A binder at this site on a STAS domain-containing protein from an unclassified Marinomonas faces a mixed chemical problem. The surface is mostly helical, with greasy side chains lying among polar and charged ones. Covering the first kind is generally favorable, but burying the second costs energy unless the binder replaces the hydrogen bonds they made with water.

The target sequence: MMVLAEQERMICVKGDYTPTDLMGFHAQLDQCLAGLSKPKDLDLTHLQGSDSGLITLLLSFQRHANENQWQVKLINASDGIKGLIELSQLNEFFTLVEEDKPSLSSSL

The starting binder, a nanobody of 113 residues: DVQLVESGGGLVQPGGSLRLSCAASESTISTYILAWYRQGPGEQRELVAVIGKEGGIFYADSVKGRFTISRDNAKNMVYLLMSNLRPEDTAVYYCNRFGRKPWGQGTQVTVSS

Co-folded model of the target and the binder:
């Protein structure tokens, strides 16, 4: 089951992709995006699964950013997701980045 | 902004085929990422297919294997060839530059026995 958590600089997607969750989760993502007043990156560090349904979600995220003229990144996409993007030649649609601790890295 | 005009919709029986066209009025489309979306009665607009400027193509699972997106940059045209149509494919179909407003008028596709 996929879970969405909005943070200050990113939206985090966690859990396991399943086709039965897609419609409900897509609606949650769209509602979250509609409420944004500033750009946020999409953090995929803890997302399991790789399916064409996930690509549809990523395109929805990217389309929303483009409509607002925001520059956004997909952070820590799994090898499966990267493979689907490469195989479909969709690299031109996305900015893929690798980060060690995308949510918080402060130390005292 | 490039104006994109959709055409080719109509009434078709289940299992039938249609070819939708999308014409750009003034600009070359060779530098654009172009997409077909659809919106059924009471539904949100959903992605059907997208074609990149460098040859990337993606189809929604619901249409994969039945629909074919293509582009003709010399004619400033994008096409959606729809085969084996189902009642669930009934919608207004929109051609759009990926991530840009405004939307066109769309073209109605109705799949009914």
């Amino acid at each position: 089951m996929m879970v969405l958590a909005e943070q200050e600089r990113m939206i985090c997607v966690k859990g396991d992709y399943t086709p039965t969750d897609l419609m409900g989760f897509h609606a949650q993502l769209d509602q979250c995006l509609a409420g944004l007043s500033k750009p946020k990156d999409l953090d995929l560090t803890h997302l399991q699964g790789s399916d064409s349904g996930l690509i549809t979600l990523l395109l929805s995220f990217q389309r929303h950013a483009n409509e607002n003229q925001w520059q956004v990144k997909l952070i820590n996409a799994s090898d499966g997701i990267k493979g689907l993007i490469e195989l479909s030649q969709l690299n031109e649609f996305f900015t893929l980045v690798e980060e060690d601790k995308p949510s918080l890295s402060s130390s005292l | 902004d490039v104006q994109l005009v959709e055409s080719g919709g109509g009434l078709v029986q289940p299992g039938g085929s249609l070819r939708l066209s999308c014409a750009a009025s003034e600009s070359t489309i060779s530098t654009y990422i172009l997409a077909w979306y659809r919106q059924g009665p009471g539904e949100q607009r959903e992605l059907v297919a997208v074609i990149g400027k460098e040859g990337g193509i993606f189809y929604a699972d619901s249409v994969k294997g039945r629909f074919t997106i293509s582009r003709d940059n010399a004619k400033n045209m994008v096409y959606l060839l729809m085969s084996n149509l189902r009642p669930e494919d009934t919608a207004v179909y929109y051609c759009n530059r990926f991530g840009r407003k405004p939307w066109g008028q769309g073209t109605q596709v109705t799949v009914s026995s």

Residues are numbered sequentially along each chain, not by an antibody scheme. Every structure was predicted, and every effect was computed from the modelled interface rather than measured. Each round altered the incumbent, meaning the best design up to that point.

## Round 1: positions 33, 52 and 97

The binder received I to T at position 33 (CDR1), G to A at position 52 (CDR2) and R to S at position 97 (CDR3). I33 had rested against target F93, while G52 grazed target E92 and F93, and R97 grazed target R63.

Predicted binding was greatly reduced, and the variant could not be placed reliably. Lost hydrophobic cover for target F93 may have contributed, but no substitution was tested alone.

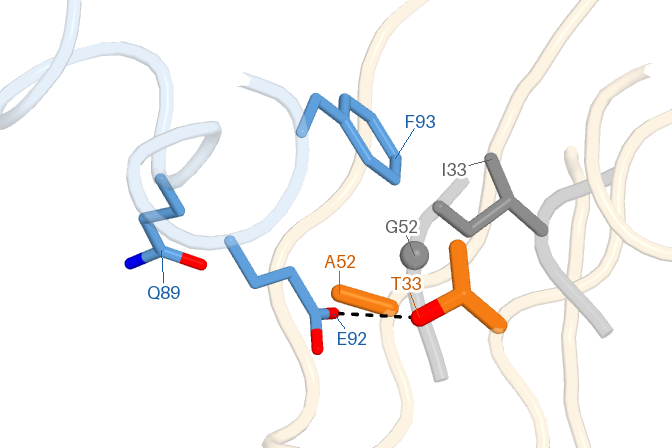
I to T at position 33 and G to A at position 52 near target Q89, E92 and F93, with old side chains gray, new ones orange and target residues blue. Throughout, dashed lines are the polar contacts of just the one model drawn; a bond that most other predictions lack is treated as absent in the text.

## Round 2: position 55

G to N at position 55 changed a CDR2 residue that only brushed target Q89 and E92.

Computed binding went down. N55 still brushed target Q89 but made no new bond. The contacts explain little, though the loop may prefer glycine's backbone freedom.

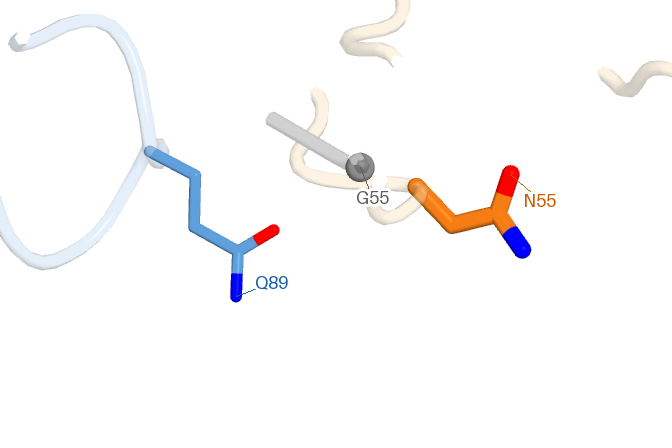
G to N at position 55, beside target Q89.

## Round 3: position 58

F to N at position 58 replaced a CDR2 ring that lay across target S52, I55, T56, L59 and L90.

This was predicted to be very harmful, leaving no dependable binding mode. A small polar amide probably could not cover the target's isoleucine and leucines as a broad ring did.

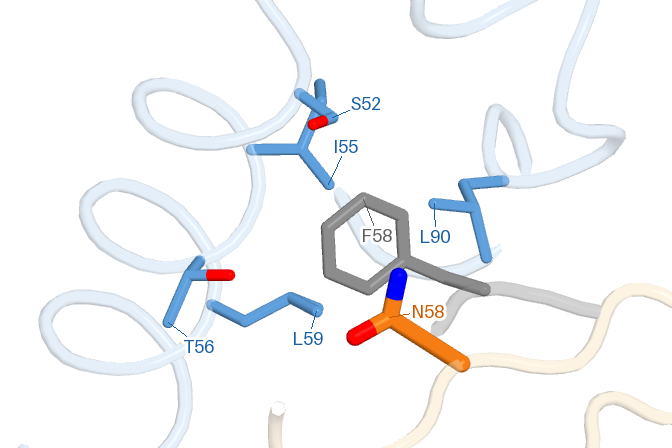
F to N at position 58, with target S52, I55, T56, L59 and L90.

## Round 4: position 99

In CDR3, G to N at position 99 altered a residue whose backbone was hydrogen-bonded to the backbone of target E67.

Predicted binding was reduced. N99 instead touched and hydrogen-bonded to target N66. Binder F98 gained a backbone bond to target R63 and binder K53 leaned on target E92, but binder N96 lost its bond to R63. The new contacts apparently did not repay the disturbance to the loop.

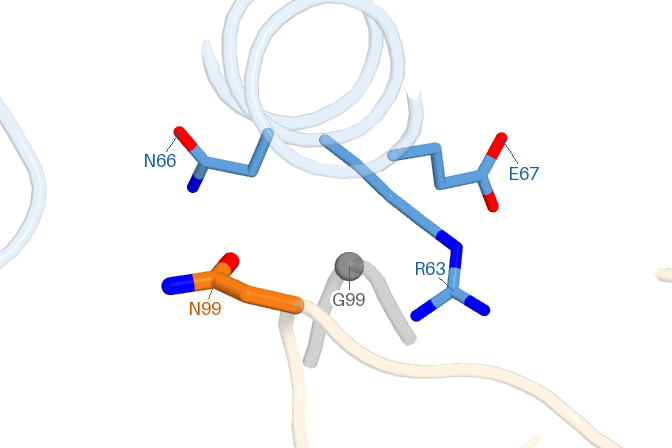
G to N at position 99, near target R63, N66 and E67.

## Round 5: positions 58, 96 and 99

This round combined F to L at position 58, N to R at position 96 and G to S at position 99. Binder F58 had covered the patch around target I55, N96 had hydrogen-bonded to target R63, and G99 had paired with the backbone of target E67.

Computed binding fell steeply, and the complex became uncertain. An arginine facing target R63 could be repelled, but the lost ring or glycine might equally be responsible.

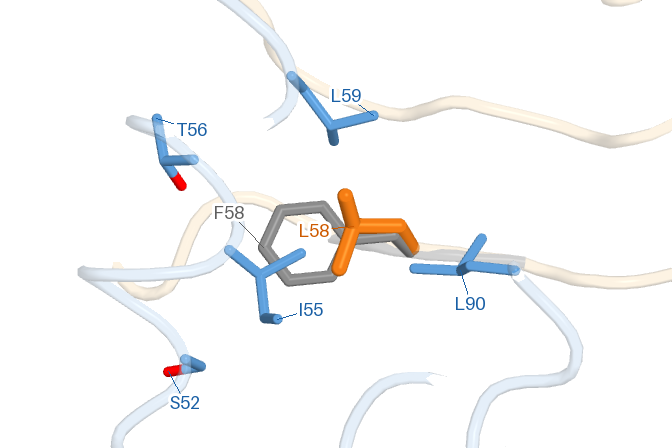
F to L at position 58, overlaid on the incumbent's pose with target S52, I55, T56, L59 and L90.

## Round 6: position 98

F to S at position 98 exchanged the CDR3 side chain nestled among target L59, Q62, R63 and F93.

Predicted binding was sharply reduced, with no trustworthy placement. Serine presumably left unfilled the space where the ring had met the target's hydrophobic groups.

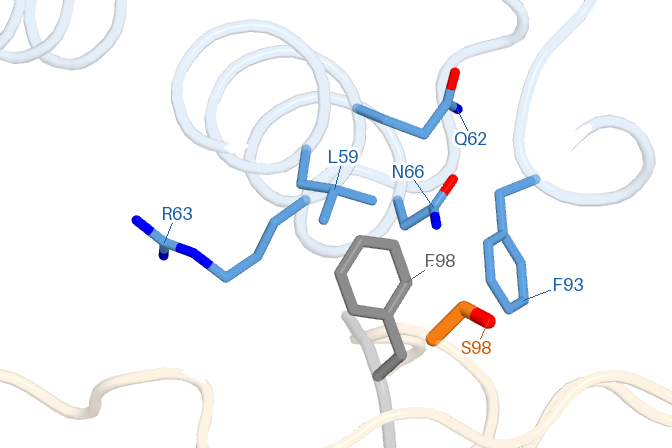
F to S at position 98, among target L59, Q62, R63, N66 and F93.

## Round 7: positions 53, 54 and 58

CDR2 took K to R at position 53, E to K at position 54 and F to H at position 58. K53 and E54 had both made backbone hydrogen bonds to target E92. K53 also formed a salt bridge with it, whereas E54 pressed a like charge against it. F58 lay over target S52, I55, T56, L59 and L90.

Predicted binding was improved, and the incumbent now carried all three substitutions. R53 kept the salt bridge, both backbone bonds survived, and K54 removed the charge conflict. H58 covered the same patch while hydrogen-bonding to target T56. Elsewhere, binder F98 gained a backbone bond to target N66, but bonds from binder Y37 and N96 to target R63, and from binder G99 to target E67, disappeared. Charge relief and the bond to T56 were both plausible gains, though neither was isolated.

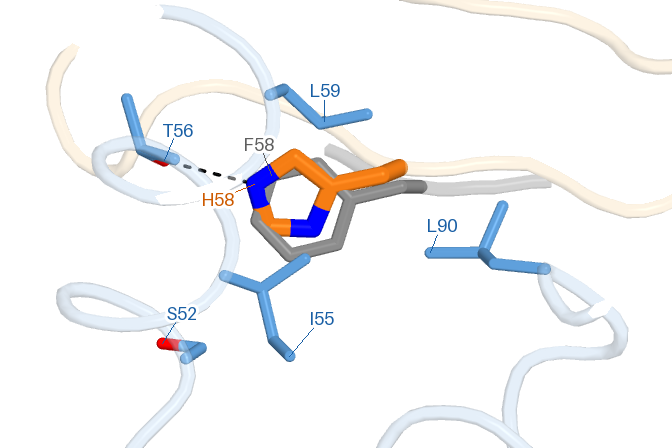
F to H at position 58, against target S52, I55, T56, L59 and L90.

## Round 8: position 98

F to R at position 98 replaced the binder ring contacting target L59, Q62, R63 and F93, at a residue whose backbone now bonded to target N66.

The substitution was predicted to be severely harmful, and no clear docking emerged. Arginine is large but would bring positive charge beside target R63. Together with the serine result, this suggested a need for nonpolar bulk.

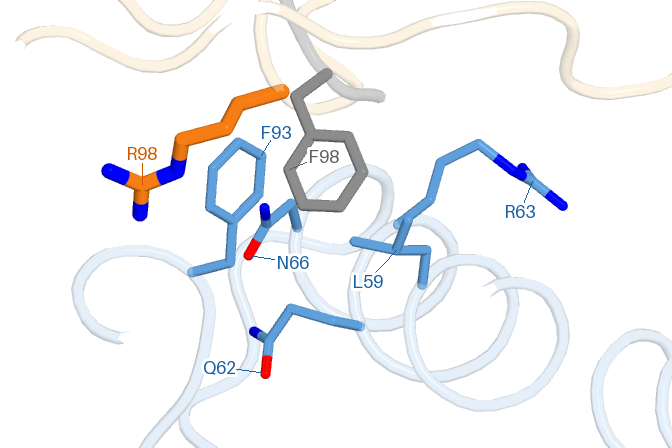
R in place of F at position 98, overlaid on the incumbent's pose near target L59, Q62, R63, N66 and F93.

## Round 9: position 56

G to S at position 56 added a side chain where CDR2 skimmed target S88, Q89 and L90.

Computed binding went far down, and the binder's position became unreliable. Such light contacts hardly explain that. There may have been no room for a side chain, or the turn may have required a backbone shape peculiar to glycine.

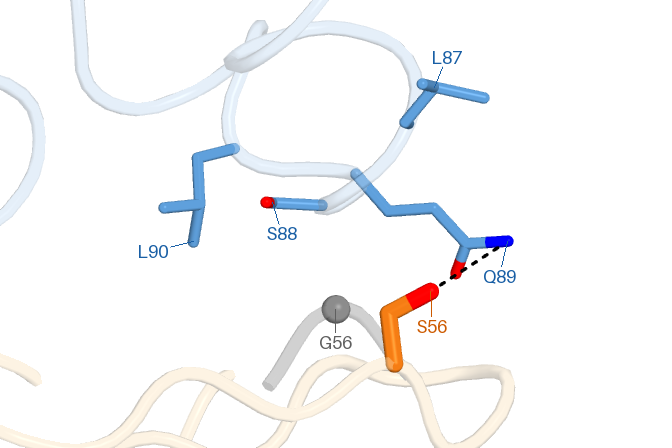
G to S at position 56, alongside target L87, S88, Q89 and L90.

## Round 10: position 50

V to Y at position 50 enlarged a CDR2 residue that sat against target L59 and F93.

Predicted binding was heavily reduced, without a credible complex. Tyrosine was probably too big for a space that valine already filled.

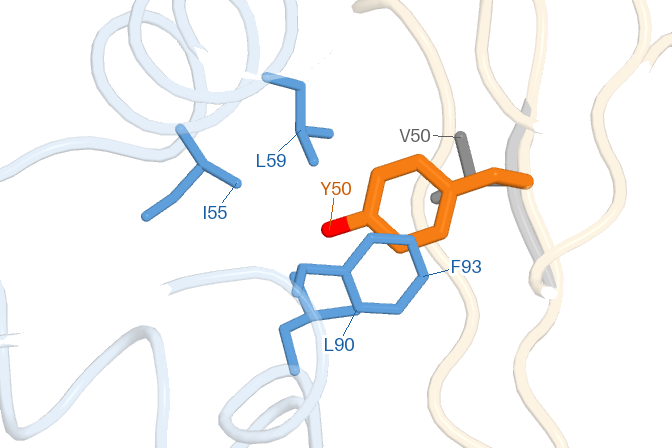
V to Y at position 50, overlaid on the incumbent's pose with target I55, L59, L90 and F93.

## Round 11: position 53

R to H at position 53 changed the binder residue that held target E92 through a salt bridge and a backbone hydrogen bond.

Predicted binding was essentially unchanged, so R53 stayed. H53 kept the backbone bond and offered a side-chain hydrogen bond in place of the salt bridge, while some contacts shifted elsewhere. A full positive charge seemed dispensable here.

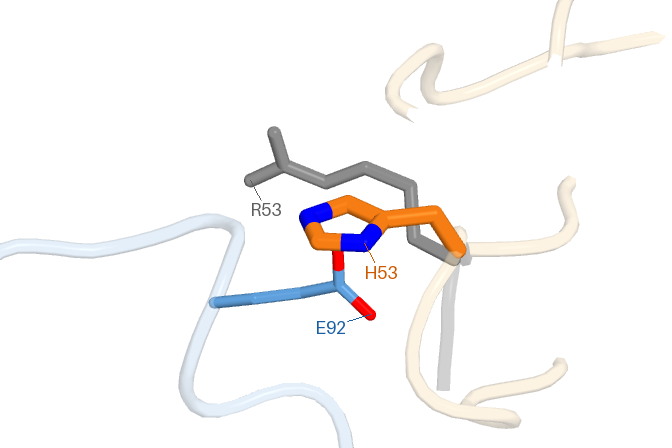
R to H at position 53, facing target E92.

## Round 12: position 100

R to Y at position 100 replaced a CDR3 residue that had only fleeting contact with target N66.

Computed binding went up greatly, and Y100 joined the incumbent. Its backbone hydrogen-bonded to target R63. Binder N96 regained its bond to R63, binder W103 settled against that same arginine, and binder G99 paired again with the backbone of target E67, although binder F98 lost its bond to target N66. Since the ring itself made no steady target contact, the benefit was probably indirect, through a better-seated loop or less positive charge near target R63.

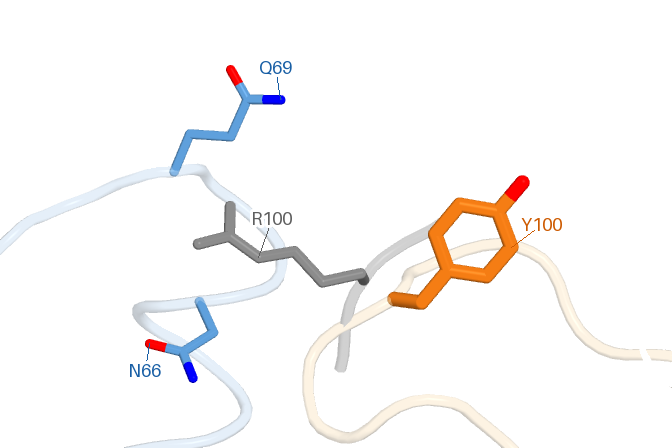
R to Y at position 100, near target N66 and Q69.

## Round 13: positions 56, 96 and 100

The substitutions were G to P at position 56, N to H at position 96 and Y to S at position 100. Binder G56 had skimmed target S88, Q89 and L90, while N96 and the backbone of Y100 had bonded to target R63.

Together they were predicted to be very harmful, and the binding mode was left unresolved. Proline was a reasonable suspect given round 9, but both partners of target R63 had changed too.

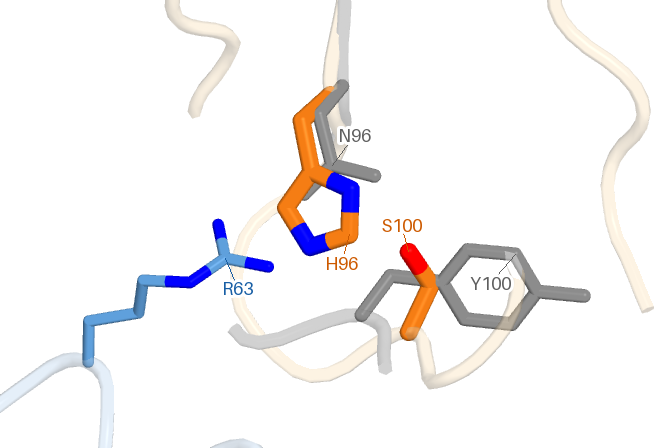
Y to S at position 100 and N to H at position 96, overlaid on the incumbent's pose beside target R63.

## Round 14: position 53

R to Y at position 53 put a large ring where the binder had a salt bridge and a backbone bond to target E92.

Predicted binding was reduced. Y53 retained the backbone bond, but its side chain merely leaned on target E92, and binder I33 lost contact with that glutamate. Unlike histidine, tyrosine apparently covered the acid without supplying a replacement polar bond.

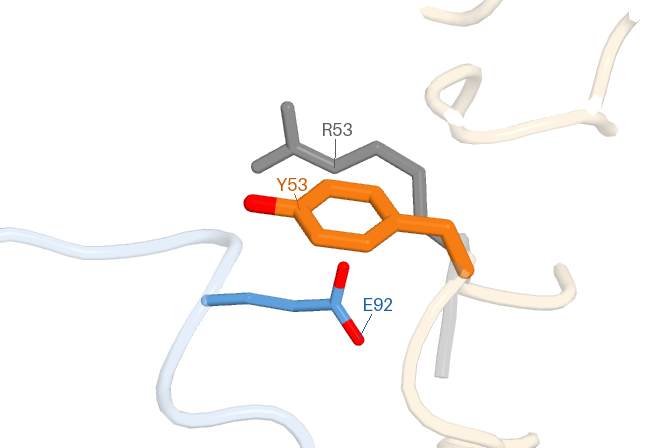
R to Y at position 53, next to target E92.

## Round 15: positions 29, 58 and 101

This variant carried I to L at position 29 (CDR1), H to F at position 58 and K to R at position 101 (CDR3). Binder I29 had no stable target contact, H58 covered its patch and bonded to target T56, and K101 grazed target E67.

Computed binding dropped a long way. L29 stayed off the target, and F58 covered the patch without the hydrogen bond. R101 lay against target E67 and bonded to its backbone and to target N68, but binder N96 and Y100 lost their bonds to target R63. R101 may have drawn CDR3 out of position, though the three effects could not be separated.

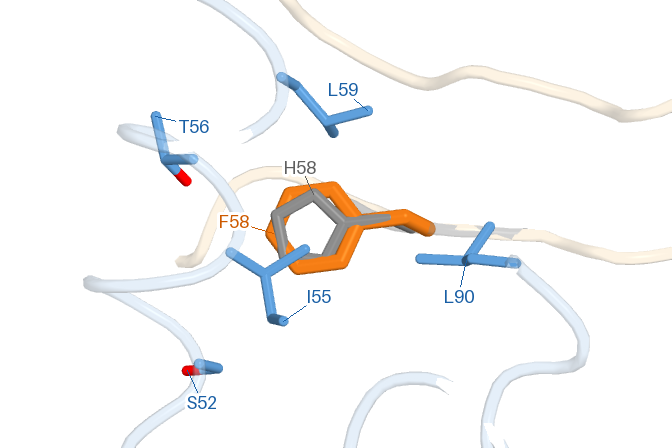
H to F at position 58, over target S52, I55, T56, L59 and L90.

## Round 16: position 53

R to S at position 53 shortened the binder residue joined to target E92 by a salt bridge and a backbone bond.

This was predicted to be harmless but no advance, and the incumbent kept R53. S53 hydrogen-bonded to target E92 through both backbone and side chain. As with histidine, a polar bond appeared to matter more than size or charge.

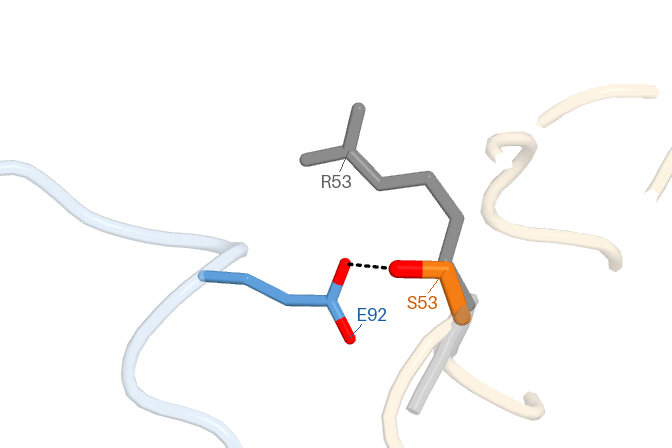
R to S at position 53, with target E92.

## Round 17: positions 96, 98 and 99

CDR3 received N to D at position 96, F to G at position 98 and G to R at position 99. N96 had bonded to target R63, F98 had nestled among target L59, Q62, R63 and F93, and G99 had paired with the backbone of target E67.

Predicted binding was drastically reduced, with no convincing placement. Losing the ring could have sufficed, judging by rounds 6 and 8, so any merit of an aspartate facing target R63 remained unknown.

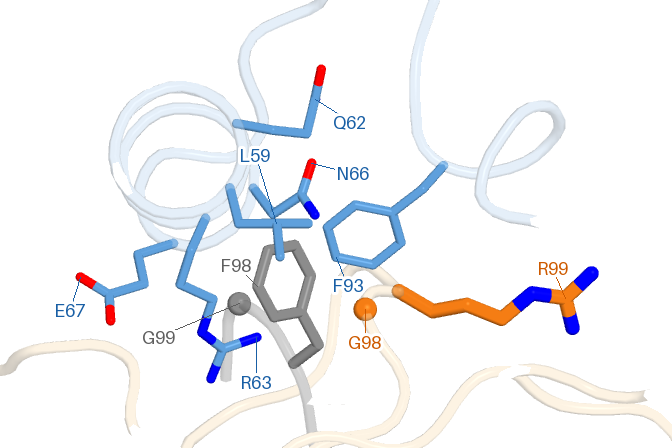
F to G at position 98 and G to R at position 99, near target L59, Q62, R63, N66, E67 and F93.

## What the predictions favor

The best design came from round 12 and differed from the start by R53, K54, H58 and Y100. Its interface was modelled with confidence, and its predicted binding was greatly improved over the start.

Its sequence: DVQLVESGGGLVQPGGSLRLSCAASESTISTYILAWYRQGPGEQRELVAVIGRKGGIHYADSVKGRFTISRDNAKNMVYLLMSNLRPEDTAVYYCNRFGYKPWGQGTQVTVSS

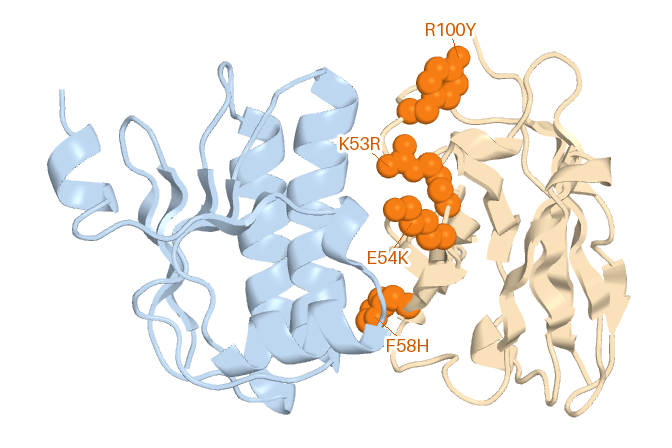
The whole final complex, with the target pale blue, the binder pale orange and side chains that differ from the start as orange spheres.

The predictions favored well-fitted cover for the target's hydrophobic residues. That meant a nonpolar ring at binder position 98, compact V50 against target L59 and F93, and a ring at position 58, where histidine could also bond to target T56. Binder I33 and L47 completed this cover.

Around it, the target's charges called for polar partners. At target E92, the models favored a side-chain polar bond from binder position 53, which arginine, histidine or serine supplied. They probably also favored no acid at position 54, though that was never tested alone. At target R63, they favored bonds from binder N96 and the backbone of Y100, with Y37 and W103 alongside.

The changes to avoid were replacing the binder's glycines at 55, 56 or 99, putting tyrosine at 50 or 53, swapping the ring at 58 for asparagine or the one at 98 for serine or arginine, and gaining peripheral contacts at the expense of the bonds to target R63.